Researcher: The target is the SCP2 domain-containing protein from Advenella: MLSDEDIIAVWPARLADREHLVWKGRHLKTSFLFALGERRYLVAIREGQMHVRAASTIVMPQWDFALRADEHVWHAFFQPVPPPEYHDLLAMMKCRRLIIEGNIYAFMSHLLFFKALFTLLRSTEK

The starting antibody Fv, numbered sequentially along each chain, is: VH: EVQLEESGGGLVTPGGSLRLSCAASGYTFSDYQMSWVRQTPEKRLEWVAFIRSIGGRTSYPDTVKGRFTISRDDAKNTLYLQMSSLQSEDTAMYYCTRTKYGAMDYWGRGTTLTVSS VL: QAVVTQESALTTSPGETVTLTCRSSTGAITLQEAVNWVQEKPDHLFTGLIGATVRRFAGVPVRFSGSLIGGKAALTITGAQTEDEAIYFCALTTSFRFVFGGGTKLTVL

In silico complex, binder last:
Amino acid sequence: MLSDEDIIAVWPARLADREHLVWKGRHLKTSFLFALGERRYLVAIREGQMHVRAASTIVMPQWDFALRADEHVWHAFFQPVPPPEYHDLLAMMKCRRLIIEGNIYAFMSHLLFFKALFTLLRSTEK
Amino acid sequence: EVQLEESGGGLVTPGGSLRLSCAASGYTFSDYQMSWVRQTPEKRLEWVAFIRSIGGRTSYPDTVKGRFTISRDDAKNTLYLQMSSLQSEDTAMYYCTRTKYGAMDYWGRGTTLTVSS
Amino acid sequence: QAVVTQESALTTSPGETVTLTCRSSTGAITLQEAVNWVQEKPDHLFTGLIGATVRRFAGVPVRFSGSLIGGKAALTITGAQTEDEAIYFCALTTSFRFVFGGGTKLTVL
């Protein structure tokens, strides 16, 4: 199960280490809500870097789009070798396990960036 | 194993210039961000330069901005620090570091710069 | 510009748990600041221990852990050993800028 430390501290640090991914996202200026059931995080992407805050710490949080799923859905996605139908963001959306809401232009126009971004939260243990 | 080896330190008079080099081995140099950190005679650590692996973006503290330039040659696995307008407060042991998770995981053994009249 | 403050010295004994702290002059340290910890042993031997506040680097013993406690960054050594006698520096990292603390000399008697 991902901790607040993993989502808020480790995730941005892993992105910063992935220079090719930072480069792919260099023109992004967007924010999104990342929801694991009741746990909600505001993720801002700017110049290929990310900043993450617990949504509960923000007065009147705003975002362009939201990615929502139950915590157990995200837990399956974040396994080193995820089960079928949990292995990819679009696969989870197709099966309605993951819901995308709002202004999805940034997400769809940079789909490979977001797919790679979310894989950074998987265990580095093989 | 990761190895970082600094060279090019020496004695310089105030206002002088010097270039430090760092030979990297044991990892894919072009995949990693790199930094220079110095330890003053008072044993304080001070970060002096940072460089990305792709896109060439650099950053510097105000104390060296405009005087120091970090660069890298990925074909030679070498990191550089060009220093100019050197002042006595630049006297330190200079370390080449590799950056991971926003931190310096591997450090070289350092090279000494002395700025003295 | 932040000033990062650490204890100047701490003494512990083998087998004891000791916690080193790191404080910022600008306020409580949160998960928004990436905290890292570096160990200096004799003859200028520097080794990274912790990055991203909580992540041990490969090869770092599990007795070392990073955390946030009461608005300070903390390095905890659970079951200190004599080879842990060293100087420990914390650094705050934001937007590819780094600010080091003054270092804590840990003595293990």

Modeller: All structures and binding effects here come from prediction, not from laboratory measurement.

Researcher: The first step is VH R52I, in CDR-H2, where the arginine lies against target E19. What happens?

Modeller: It is computed to be strongly unfavorable, and the model cannot place the antibody reliably. Isoleucine probably lacks the reach and positive charge that suit a glutamate neighbor.

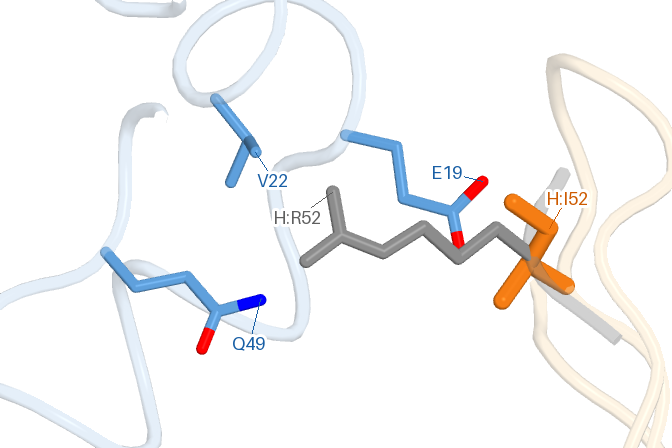
VH R52I near target E19, V22 and Q49, with the old side chain gray, the new one orange and target residues blue. Dashes in these pictures mark polar contacts in a single prediction; the discussion ignores those that don't recur across predictions.

Researcher: Back on the starting design, what about VH S53R/VL A52S? The serine touches target E19, and the CDR-L2 alanine touches target V10.

Modeller: The pair is computed to be very unfavorable, with an uncertain binding mode. Arginine may crowd a tight spot, but the two effects cannot be separated.

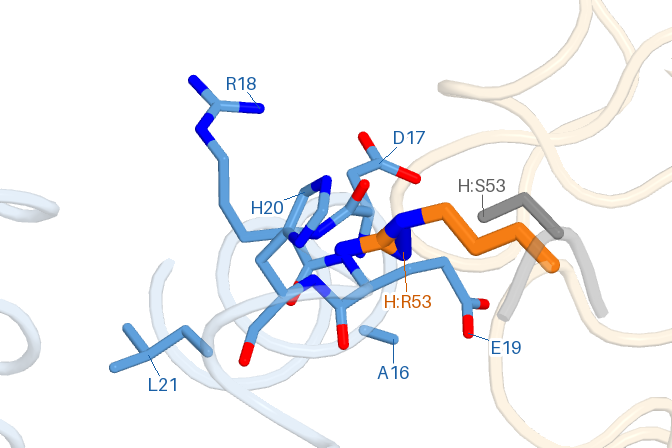
VH S53R, overlaid on the earlier pose, near target residues A16 to L21.

Researcher: And VL A52W alone, at that same contact with target V10?

Modeller: This is computed to be highly unfavorable, and no dependable complex emerges. There may be too little room for tryptophan against the target helix.

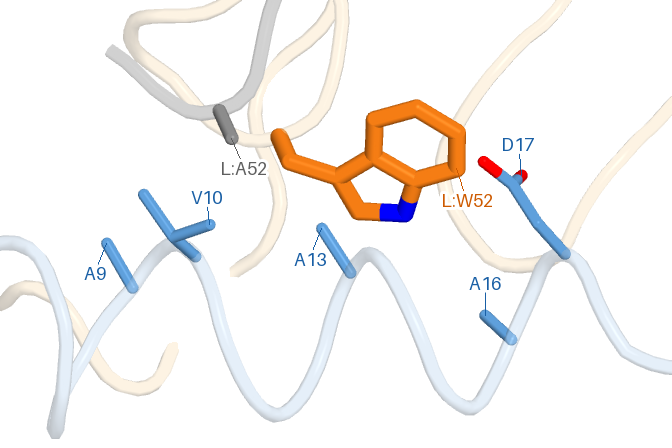
VL A52W near target A9, V10 and A13.

Researcher: VL L31, in CDR-L1, rests against target E5 and I8. How does VL L31H fare?

Modeller: It is computed to be strongly unfavorable, leaving the placement unclear. Leucine's shape and nonpolar surface probably fit target I8 better than a polar ring does.

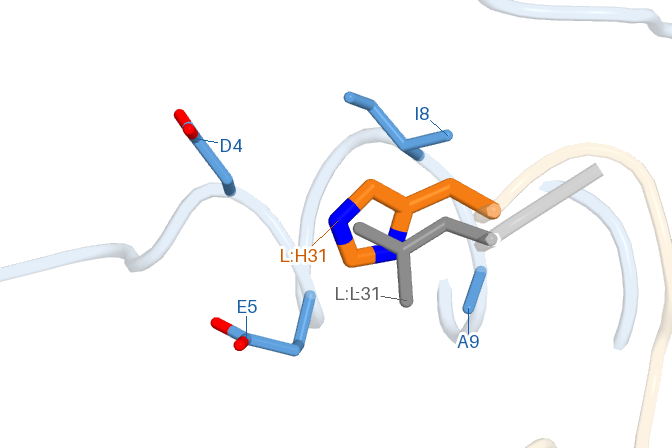
VL L31H, overlaid on the earlier pose, near target D4, E5, I8 and A9.

Researcher: What about VL F96I, in CDR-L3? The phenylalanine meets target A16 and Q49.

Modeller: The substitution is computed to be unfavorable, though less severely. The pose is unreliable, so I can only suggest that the ring covers this patch better than a smaller side chain.

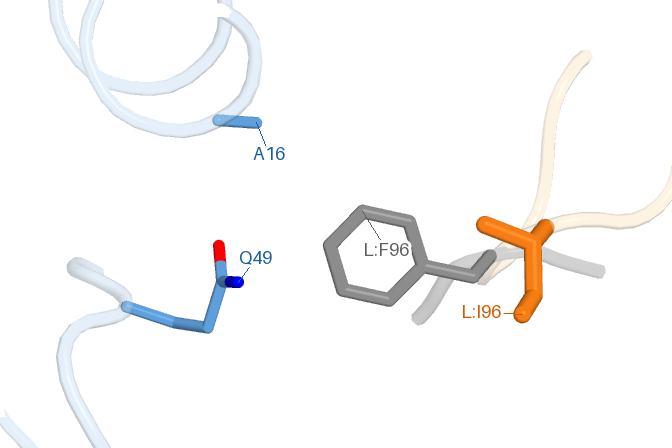
VL F96I near target A16 and Q49.

Researcher: Next is VH R57D/T99I. The arginine has no consistent target contact, and the CDR-H3 threonine only grazes target D17.

Modeller: Together they are computed to be unfavorable, without a trustworthy pose. The original contacts do not explain it, though extra negative charge may suit this acidic surface poorly.

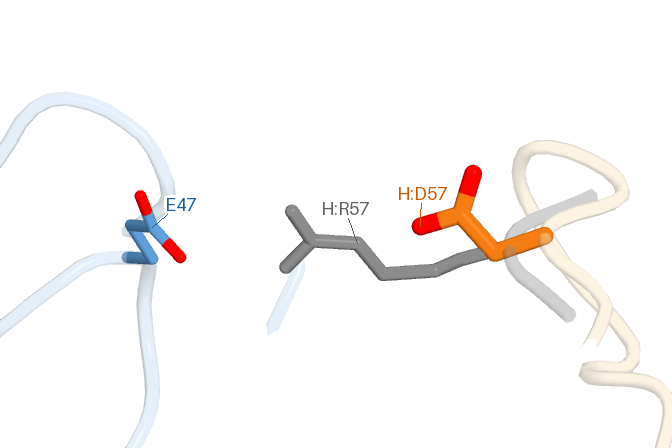
VH R57D near target E47.

Researcher: And VH R52K/Y101K? The arginine touches target E19. The CDR-H3 tyrosine lies against target A13 and R14, and its backbone hydrogen-bonds to target D17.

Modeller: The combination is computed to be very unfavorable, and the docking is uncertain. Lysine keeps the charge at VH 52 but removes the ring at VH 101; either substitution could be responsible.

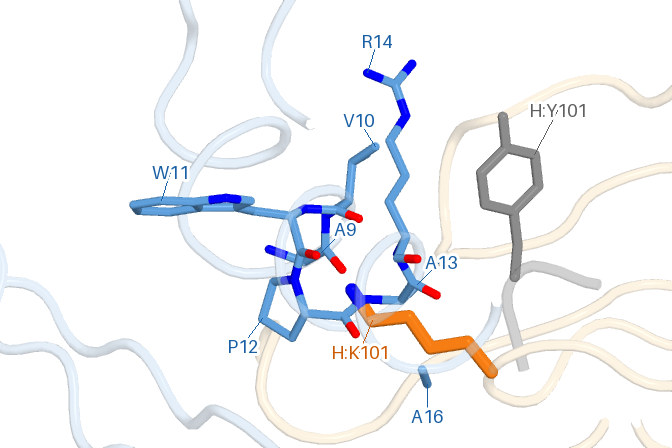
VH Y101K, overlaid on the earlier pose, near target A13, R14 and neighboring residues.

Researcher: What does VH I54G/VL F96G do? The isoleucine contacts target E19 and H20, and the phenylalanine target A16 and Q49.

Modeller: It is computed to be strongly unfavorable, with no settled binding mode. Glycines remove both nonpolar side chains and may also loosen the loops.

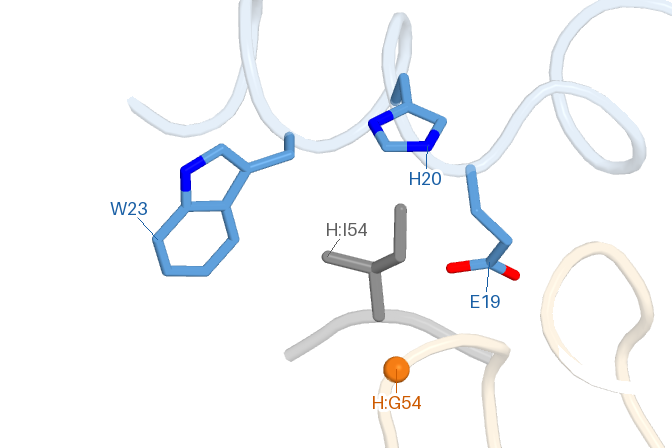
VH I54G, overlaid on the earlier pose, near target E19, H20 and W23.

Researcher: How about VH Y101R alone, replacing the tyrosine beside target A13, R14 and D17?

Modeller: That is computed to be highly unfavorable, again without a reliable complex. Like lysine, arginine probably loses the ring's packing and brings positive charge close to target R14.

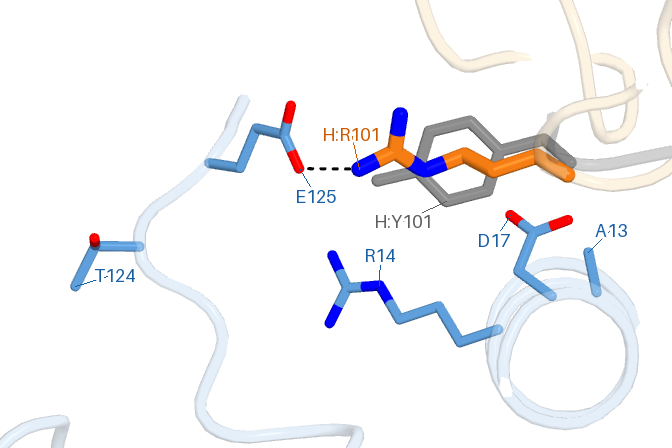
VH Y101R near target A13, R14, D17 and E125.

Researcher: Its CDR-H3 neighbor is a glycine that just brushes target D17. What about VH G102F?

Modeller: It is computed to be strongly favorable and becomes the best design so far. The ring settles against target P12, A13 and A16, and VH Y101 gains a hydrogen bond to target R14. These small nonpolar helix residues likely offer a surface that glycine leaves uncovered.

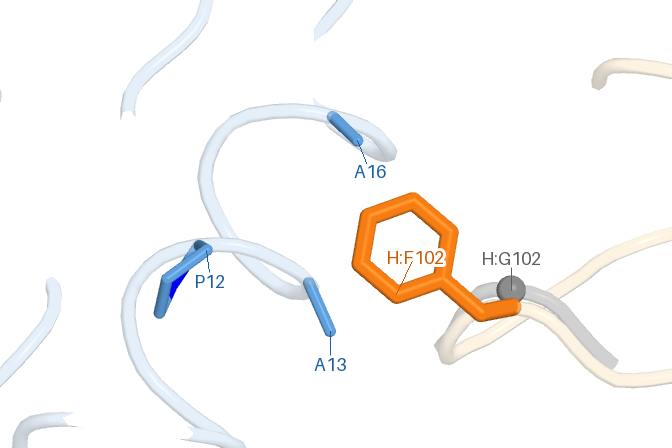
VH G102F near target P12, A13 and A16.

Researcher: With VH F102 kept, next is VL Q32I. This CDR-L1 glutamine hydrogen-bonds to the backbone of target V52.

Modeller: The change is computed to be very unfavorable. Isoleucine touches target R53 instead, and VH R52 picks up target V22. Neither seems to replace the hydrogen bond to the strand, which isoleucine's side chain cannot form.

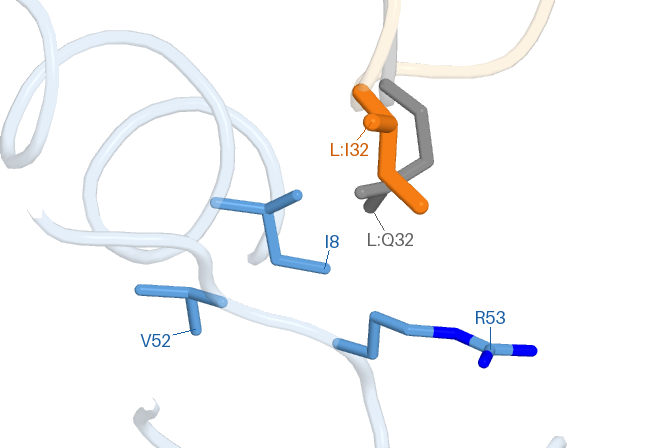
VL Q32I near target I8, V52 and R53.

Researcher: And VH R52Y/VL Q32M? The arginine now forms a salt bridge with target E19, while the glutamine holds the target V52 backbone.

Modeller: Against the best design so far, this is computed to be strongly unfavorable. Tyrosine still touches target E19 without the salt bridge, and methionine shifts to target R53. VH I54 gains a backbone hydrogen bond to target E19 but leaves target W23, and VH S53 loses target E19. Losing either original polar link could explain the result.

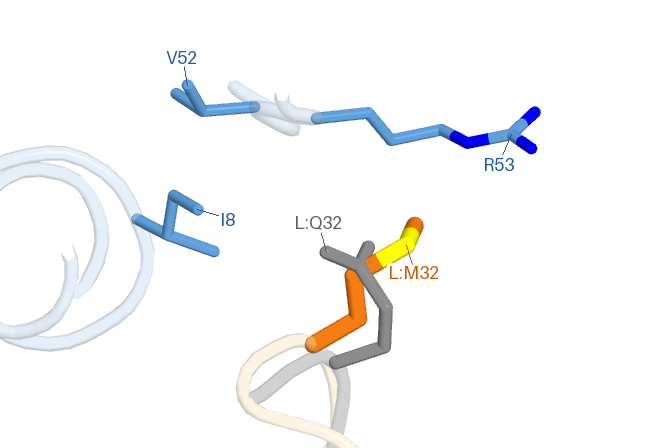
VL Q32M near target I8, V52 and R53.

Researcher: What about VH I54D/VL R55L? The isoleucine covers target E19, H20 and W23, and the CDR-L2 arginine sits near the like charge of target R14.

Modeller: The pair is computed to be highly unfavorable. Leucine reaches target V10, and aspartate makes a backbone hydrogen bond to target E19 but puts two negative charges together. VH S53 loses target E19, and VH Y101 its hydrogen bond to target R14. Repulsion and lost packing plausibly outweigh any relief at VL 55.

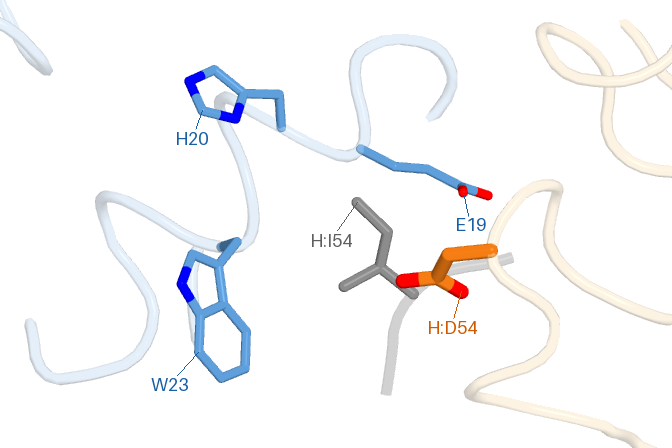
VH I54D near target E19, H20 and W23.

Researcher: Next is VH Q33K/G55S. The CDR-H1 glutamine touches target E19 and hydrogen-bonds to it and to the target A16 backbone. The CDR-H2 glycine has no consistent contact.

Modeller: This is computed to be favorable, giving a new best design so far. Lysine keeps the bond to target A16 and forms a salt bridge with target E19, while serine meets target W23. VH R52 gains a hydrogen bond to target Q49, and VH S53 loses target E19. Charge pairing and added packing may both help, but neither is isolated.

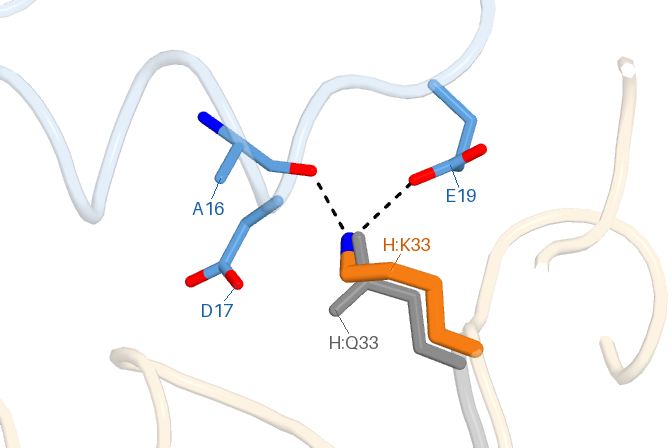
VH Q33K near target A16, D17 and E19.

Researcher: Carrying both forward, what does VH K100R do? That CDR-H3 lysine has only marginal contact with target D17.

Modeller: It is computed to be about neutral and is not kept. Arginine lies against target D17 and hydrogen-bonds to the target K126 backbone. VH R52 bonds to the target A16 backbone and VH S53 regains target E19, but VH K33 loses its salt bridge. The gains and loss may cancel.

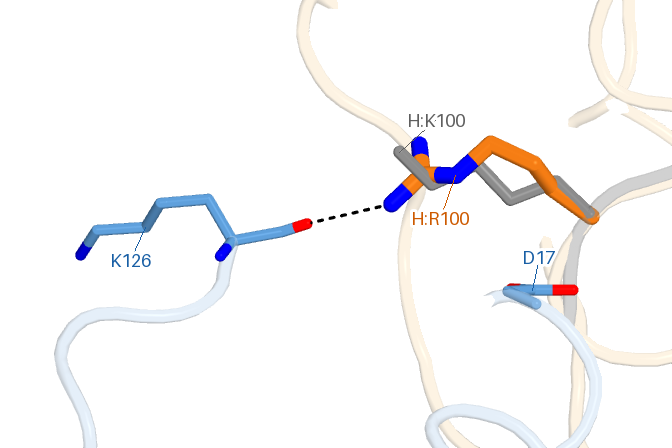
VH K100R near target D17 and K126.

Researcher: And VH I54T/VL L31V? The isoleucine contacts target E19, H20 and W23, and the leucine target D4, E5 and I8.

Modeller: They are computed to be very unfavorable together, and the placement becomes doubtful. Both side chains shrink, so either may fall short of its patch.

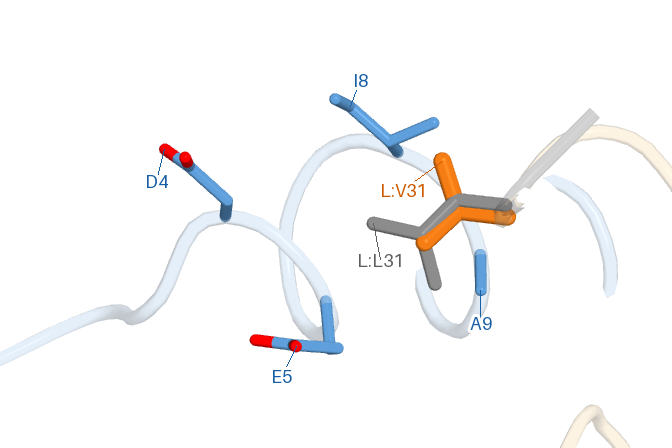
VL L31V near target D4, E5, I8 and A9.

Researcher: What about VH D31K/S55T? The CDR-H1 aspartate skims target D17, E19 and H20, and the serine touches target W23.

Modeller: This is computed to be strongly unfavorable, with no dependable pose. Lysine would seem to suit those acidic neighbors, and threonine adds only a methyl group, so the contacts offer no clear explanation.

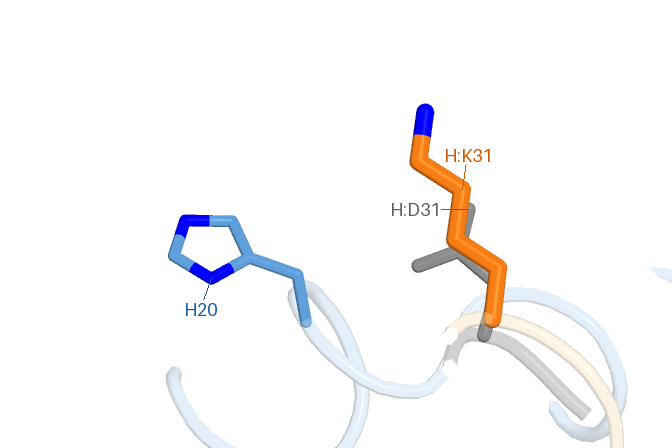
VH D31K near target H20.

Researcher: Which design is best overall?

Modeller: The one with VH Q33K/G55S/G102F. It is computed to be far more favorable than the start, with a confidently predicted interface: VH: EVQLEESGGGLVTPGGSLRLSCAASGYTFSDYKMSWVRQTPEKRLEWVAFIRSISGRTSYPDTVKGRFTISRDDAKNTLYLQMSSLQSEDTAMYYCTRTKYFAMDYWGRGTTLTVSS VL: QAVVTQESALTTSPGETVTLTCRSSTGAITLQEAVNWVQEKPDHLFTGLIGATVRRFAGVPVRFSGSLIGGKAALTITGAQTEDEAIYFCALTTSFRFVFGGGTKLTVL

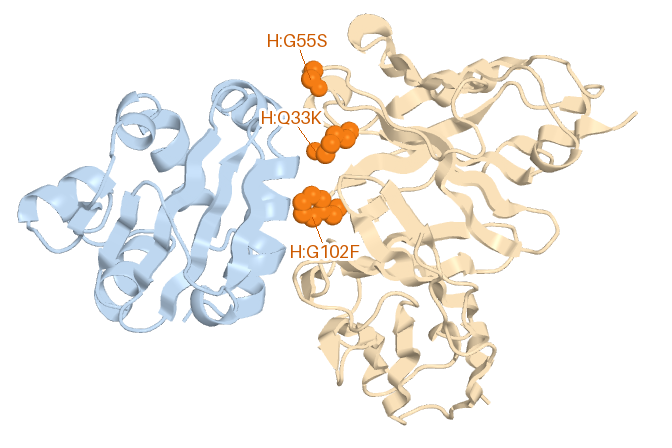
The final complex, with the target pale blue, the binder pale orange and substituted side chains as orange spheres.

Researcher: So what does this target want from a binder?

Modeller: The predictions favor aromatic CDR-H3 residues against the target helix: VH F102 over target P12, A13 and A16, and VH Y101 beside target A13 and R14. They favor positive charge around target E19, from VH K33 and R52. Nonpolar VH I54 covers target H20 and W23, with small VH S55 alongside, and VL L31 covers target I8. VL Q32 supplies a hydrogen bond to the target V52 backbone. The final model also pairs VH R57 with target E47 and VL R55 with target E125, though neither is tested alone.

The predictions disfavor positive charge at VH 101, nonpolar replacements for VH R52 or VL Q32, and a bulky ring at VL 52. Shrinking VL F96 is also disfavored, as is shrinking or acidifying VH I54, though that evidence comes only from paired substitutions.